A tyrosine just past a glycine-rich loop is the landmark of this site, which also takes in neighbouring strands and loops. The target is a DUF6795 domain-containing protein from Bowmanella, possibly a single domain of it, and the binder is a 76-residue miniprotein.

Target: MGLFSKSMFTEVEGVVLLNGEPVEGAEVISSYDWSAKDEKKSKTVTTDKNGRFFFEEWKSQSILSLVFPMQPVISQKIIIRFKGEEYTAWRNIKNTYGTGDEVGKAPIRIECDLESEFKEQIEGGYYGICKIAD

Starting binder: MIIIIKLLVPTKKGRSYPFTFYFYVKPDFDDEDLPILLNSAIFLGRKLAKKEDGDLSDNLKEYLKFPVEHTITIIN

Folding the sequences together gives this model.
Amino acid sequence: MGLFSKSMFTEVEGVVLLNGEPVEGAEVISSYDWSAKDEKKSKTVTTDKNGRFFFEEWKSQSILSLVFPMQPVISQKIIIRFKGEEYTAWRNIKNTYGTGDEVGKAPIRIECDLESEFKEQIEGGYYGICKIAD
Amino acid sequence: MIIIIKLLVPTKKGRSYPFTFYFYVKPDFDDEDLPILLNSAIFLGRKLAKKEDGDLSDNLKEYLKFPVEHTITIIN
């Protein structure tokens, strides 16, 4: 933990596919909501010609907000919009402040096939259509 | 509002570890998020229990099959 920095959402590298083929031009919306501090951020990007998207790590600017013994409740979402349809790529609540704590590594690498079912992604402990990629 | 989640987390070595987590949320906390918070708390509890057993591997998969007893208390 350098300088009391708190990770709100670890860096994400992803790809959007439709039946295994890259999807260019999909909107991808990443957001977090740190309820106790009433701190919300959102960013929208568009997938490139290889279906790829990227979100830099979000860190909190609140460096003195330690609440012992309480765990944080940091709501995290990634939503994909394509051709008028909306898909939940990632739905999670981060309960710790560490970079990489969501799935045990940074960056979070996910593969999001729009034909995939929405479910708990067992290896990462989050919900959504995206699988963890190596 | 404070949500208290108590867990009893079994491990592959046959031990069970109790954990108590405290979550401070705004009163408008969506009840759709409670299952997600519970799942997140269970995931954290399994990682901690695995560490308590000395299992430092990256693989949590074997722990997912063990049911985790929990209680949820909400204090307004």

Every structure and binding outcome here comes from computation, with no measurement behind it. The binder lays its second strand beside target Gln71 and its helix across Ile93 and that tyrosine, Tyr127. Swaps always refer to the binder, and the residues they contact belong to the target. Each step is compared with the reference, the best design so far.

## Step 1: Positions 2, 22 and 44

The swaps are p.Ile2Leu, p.Tyr22Ile and p.Leu44Phe. Ile2 touches Met70, Tyr22 covers Pro69 and Met70, and Leu44 meets Thr96. The variant ranks lower. Ile22 keeps the backbone hydrogen bond to Gln71 but misses Pro69, and binder Ser40 stops packing against Ile93, so poorer packing may be responsible.

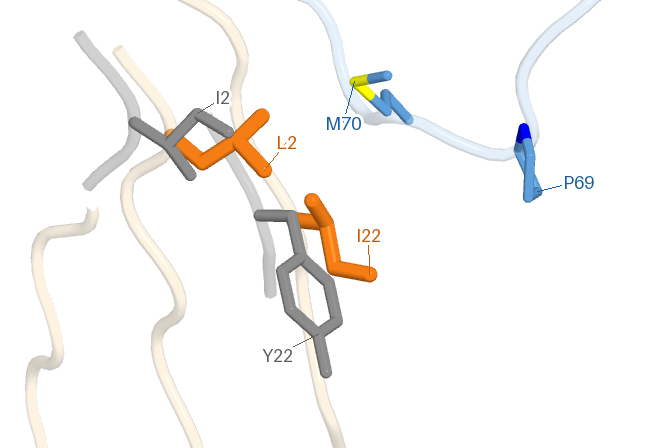
The swaps p.Tyr22Ile and p.Ile2Leu by Pro69 and Met70, with old side chains gray, new ones orange and target residues blue. Each close-up shows one of several predicted models, with close polar atoms joined by dashes; the text counts only contacts that most of the models share.

## Step 2: Positions 23, 24 and 37

Phe23 rests on Gln71, Val73 and Asn95, Tyr24 on Ala36, and Leu37 on Ile93. Together, p.Phe23Glu, p.Tyr24Phe and p.Leu37Ile are predicted to be strongly deleterious. No reliable pose emerges; a charge against the hydrophobic Val73 is one suspect.

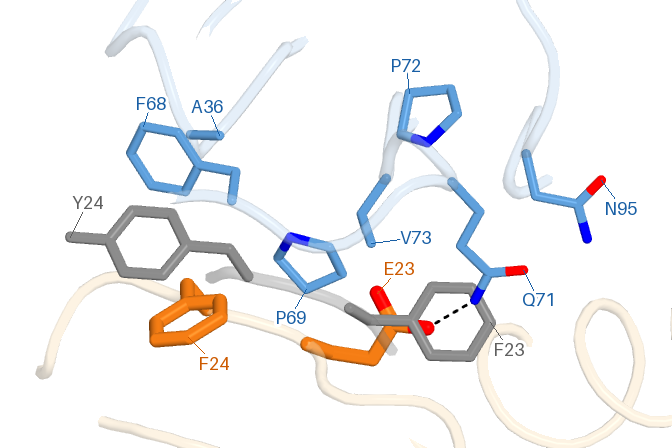
The swaps p.Phe23Glu and p.Tyr24Phe near Ala36, Gln71 and Val73.

## Step 3: Positions 23, 40 and 43

Here p.Phe23Pro joins p.Ser40Asn and p.Phe43Arg. The strand's Phe23 sits on Val73, Ser40 hydrogen-bonds to Asn95 and the Ile93 backbone, and Phe43 lies over Glu123, Gly124 and Gly125. The design comes out far behind in the prediction. Its placement is uncertain, though proline could plausibly distort the strand.

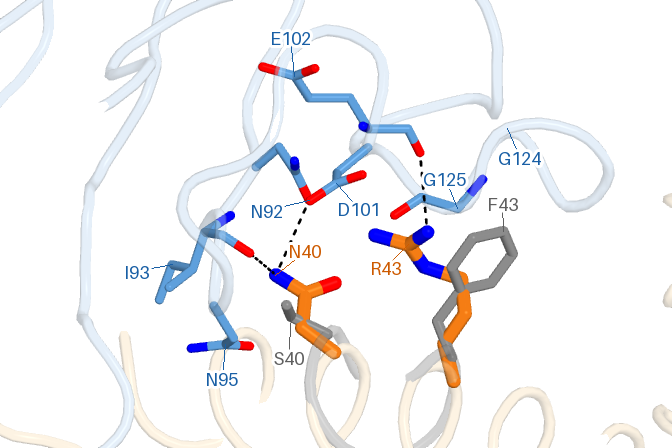
The swaps p.Phe43Arg and p.Ser40Asn near Ile93, Asn95 and Gly124.

## Step 4: Positions 23, 36 and 43

The swaps are p.Phe23Tyr, p.Ile36Ser and p.Phe43Met. Ile36 nestles among Arg91, Asn92, Ile93 and Tyr127, between the patches described for the phenylalanines. The combination is predicted to destabilize the complex. Tyr23 loses Asn95, Ser36 no longer reaches Arg91, and Met43 finds no lasting partner, suggesting that the interface misses the covering bulk.

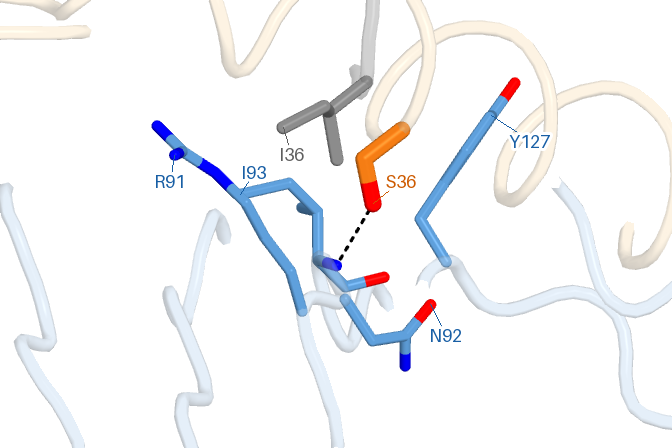
The swap p.Ile36Ser amid Arg91, Asn92, Ile93 and Tyr127.

## Step 5: Positions 8, 39 and 44

Leu8 has no steady contact, Asn39 touches Tyr127 and bonds to the Gly125 backbone, and Leu44 meets Thr96. With p.Leu8Ile, p.Asn39Ser and p.Leu44His, the design ranks higher and becomes the reference. Ser39 keeps the asparagine's partners and adds a hydrogen bond to Glu120, while His44 stays on Thr96. A small hydroxyl probably suits this polar spot, though its share is not isolated.

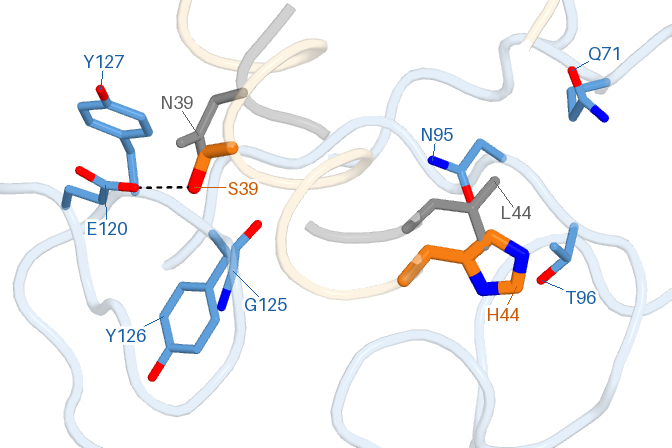
The swaps p.Asn39Ser and p.Leu44His with Glu120, Gly125, Tyr127 and Thr96.

## Step 6: Positions 36 and 39

Next, p.Ile36Val shortens the side chain on Ile93, and p.Ser39Arg replaces the serine bonded to Glu120 and Gly125. The pair ranks much lower. Val36 retains its neighbours, and Arg39 forms a salt bridge with Glu120 but drops the Gly125 hydrogen bond. Charge pairing may be a poor substitute for a compact fit.

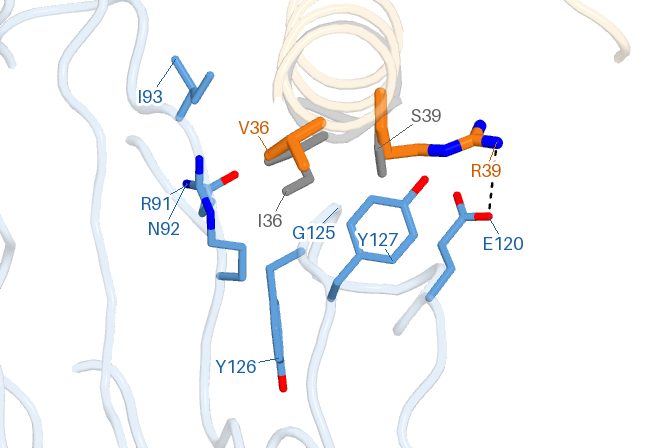
The swaps p.Ser39Arg and p.Ile36Val near Glu120, Tyr127 and Ile93.

## Step 7: Positions 23, 33 and 47

Phe23 covers Val73, Asp33 pairs with Arg91, and Lys47 lies by Asp101. Introducing p.Phe23Trp, p.Asp33Pro and p.Lys47Arg is predicted to be highly deleterious. The model cannot place this binder with confidence. An oversized ring and a helix proline are both possible causes.

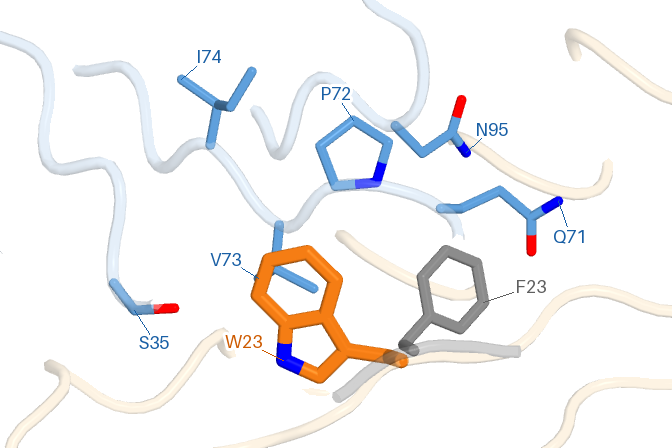
The swap p.Phe23Trp, laid onto the earlier design's pose, near Gln71, Val73 and Asn95.

## Step 8: Positions 16, 43 and 61

The swaps are p.Ser16Pro, p.Phe43Arg and p.Lys61Tyr. Ser16 has no regular partner, Lys61 grazes Glu123, and Phe43 now spans Glu102, Val103 and Glu123 through Gly125. The variant falls far behind in the prediction. Arg43 touches only Gly124 despite the nearby acids, and binder Ser39 loses several contacts. A flat ring seems to suit the exposed glycine backbone better.

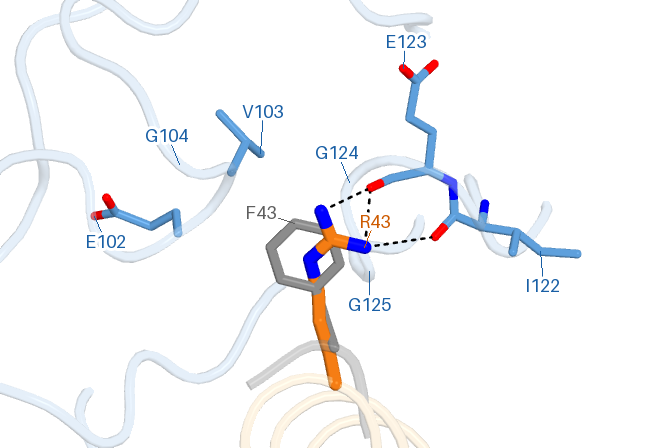
The swap p.Phe43Arg by Glu102, Val103 and Glu123 through Gly125.

## Step 9: Positions 21 and 39

Phe21 leans on Gln71, and Ser39 bonds to Glu120 and Gly125. The swaps p.Phe21Trp and p.Ser39Pro are predicted to destabilize the complex greatly. Trp21 still meets Gln71, and Pro39 packs in place but cannot donate hydrogen bonds, which probably matters, as might helix strain.

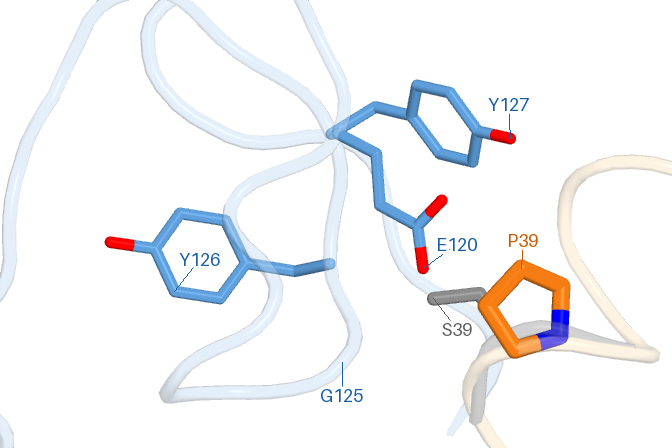
The swap p.Ser39Pro beside Glu120, Gly125 and Tyr127.

## Step 10: Positions 33 and 39

Now p.Asp33Ser replaces Arg91's salt-bridge partner, and p.Ser39Val replaces the hydroxyl facing Glu120. The design ranks far lower. Ser33 manages a hydrogen bond to Arg91, while Val39 only packs. Weaker polar pairing at either position could explain the drop.

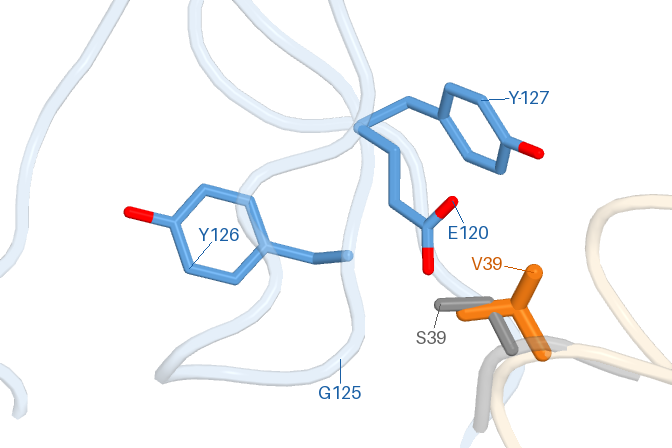
The swap p.Ser39Val beside Glu120, Gly125 and Tyr127.

## Step 11: Positions 24 and 33

Tyr24 only brushes Met70, Gln71 and Val73, whereas Asp33 holds Arg91. With p.Tyr24His and p.Asp33Val, the binder comes out behind in the prediction. His24 remains marginal, and Val33 trades the salt bridge for contact with Ile93, the likelier cost.

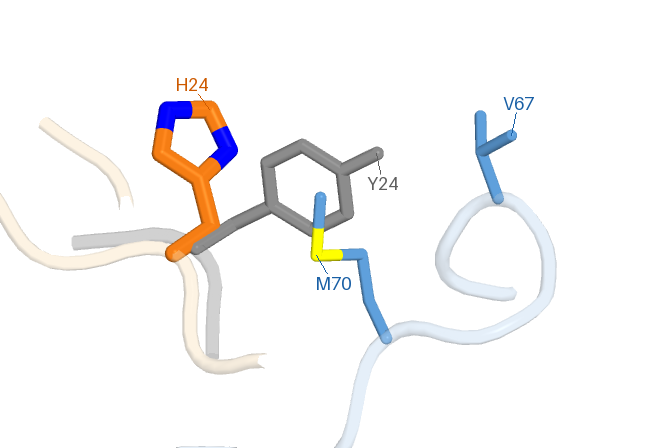
The swap p.Tyr24His near Val67 and Met70.

## Step 12: Positions 16, 23 and 43

The swaps are p.Ser16Lys, p.Phe23His and p.Phe43Tyr. Ser16 lacks a steady contact, Phe23 touches Gln71, Val73 and Asn95, and Phe43 covers Val103 and the glycine loop. The set is predicted to be beneficial and becomes the reference. Lys16 finds no partner, and His23 keeps Gln71 and Val73. Tyr43 preserves the ring and adds a hydrogen bond to the Val103 backbone, the most plausible source of the gain.

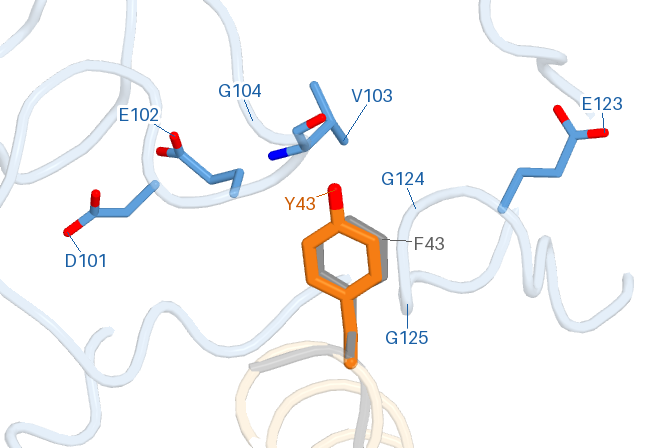
The swap p.Phe43Tyr with Val103, Gly104 and Glu123 through Gly125.

## Step 13: Positions 44 and 47

His44 sits on Thr96, and Lys47 only skims Asp101. With p.His44Leu and p.Lys47Val, the design comes out ahead in the prediction, and both swaps carry forward. The restored Leu44 reaches Asn95 as well as Thr96, Val47 makes no steady contact, and binder Tyr43 picks up Glu102. Better packing may outweigh the loss of binder Ser40's side-chain bond to Asn95.

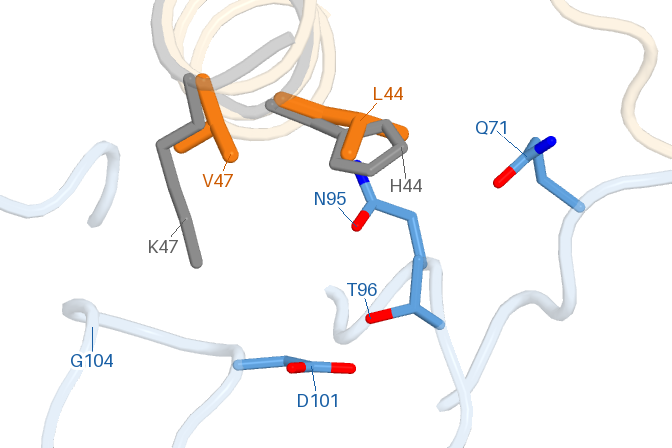
The swaps p.His44Leu and p.Lys47Val near Asn95, Thr96 and Asp101.

## Step 14: Positions 21, 36 and 43

Phe21 meets Gln71, Ile36 packs around Ile93, and Tyr43 covers the glycines while bonding to the Val103 and Gly104 backbone. Combining p.Phe21Trp, p.Ile36Val and p.Tyr43Gln is predicted to be strongly deleterious. Trp21 and Val36 keep their partners. Gln43 bonds to the Glu123 backbone but abandons Glu102 through Gly104, probably the main loss.

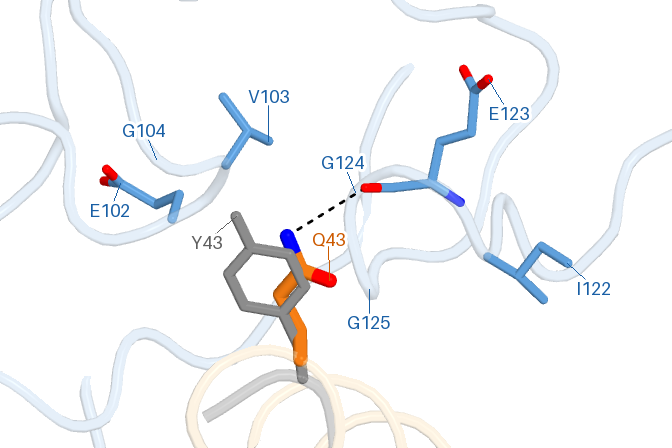
The swap p.Tyr43Gln by Val103, Gly104 and Glu123.

## Step 15: Positions 2, 36 and 64

The swaps are p.Ile2Glu, p.Ile36Ala and p.Leu64Ile, at residues touching Met70, the Ile93 patch, and Ile122 with Glu123, respectively. The variant ranks lower. Ile64 keeps its contacts, but Glu2 leaves Met70 and Ala36 retains only Asn92, which points to lost hydrophobic packing.

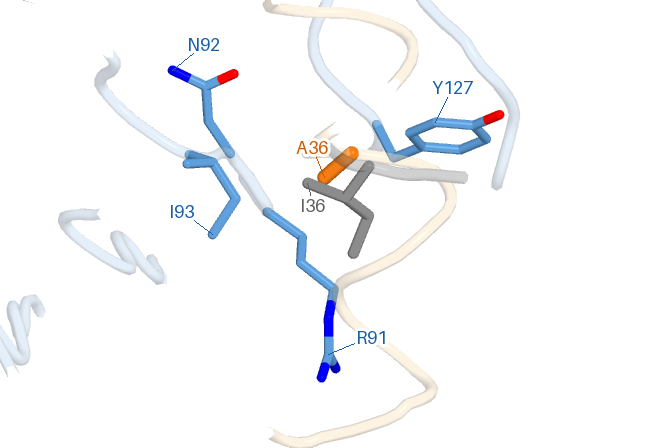
The swap p.Ile36Ala amid Arg91, Asn92, Ile93 and Tyr127.

## Step 16: Positions 33 and 43

Here p.Asp33Glu lengthens the acid paired with Arg91, and p.Tyr43Met replaces the ring spanning Val103 and the glycines. The pair is predicted to destabilize the complex severely. Glu33 preserves the salt bridge, whereas Met43 touches only Gly124, so losing the ring and its hydroxyl is the likelier cause.

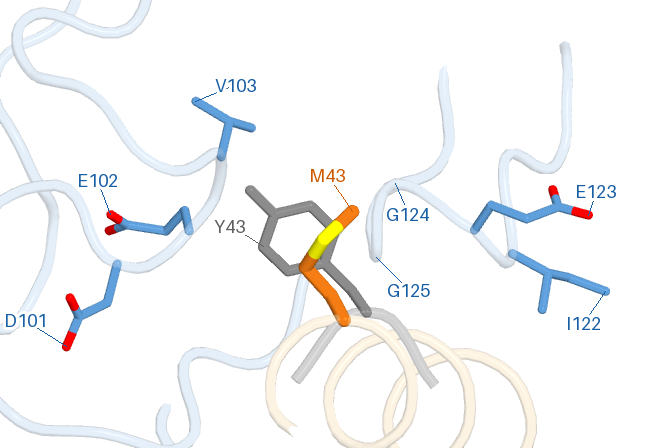
The swap p.Tyr43Met by Val103 and Glu123 through Gly125.

## What the target wants

The best design comes from step 13. It ranks far above the start and has a confidently predicted interface, carrying p.Leu8Ile, p.Ser16Lys, p.Phe23His, p.Asn39Ser, p.Phe43Tyr and p.Lys47Val.

Final binder: MIIIIKLIVPTKKGRKYPFTFYHYVKPDFDDEDLPILLSSAIYLGRVLAKKEDGDLSDNLKEYLKFPVEHTITIIN

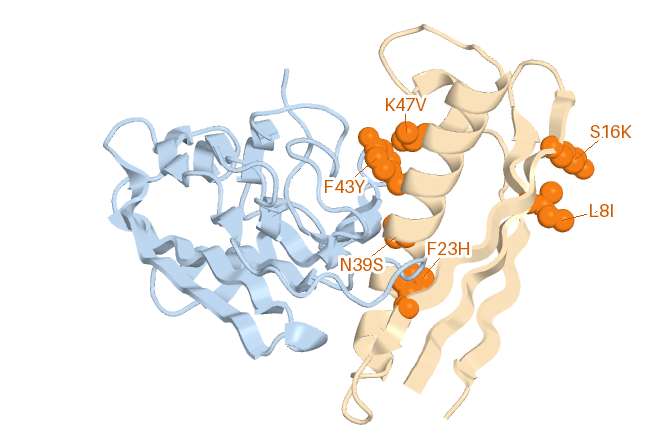
The final complex, with the target pale blue, the binder pale orange and side chains that differ from the start as orange spheres.

Because swaps came in groups, individual preferences remain inferences. On the binder's helix, the predictions favor aspartate at 33 for Arg91, isoleucine at 36 against Ile93 and Tyr127, and serine at 39 to bond with Glu120 and Gly125. They favor an aromatic ring at 43, preferably tyrosine, to cover the glycines and reach the Val103 backbone, with leucine at 44 on Asn95 and Thr96. Binder Leu37 and Ser40 complete the contact with Ile93.

On the strand, they favor backbone pairing from position 22 to Gln71 and a modest ring at 23, histidine or phenylalanine, over Val73. They disfavor prolines in the contacting strand or helix, smaller side chains at 36, bulky or nonpolar ones at 39, and flexible chains in place of the ring at 43.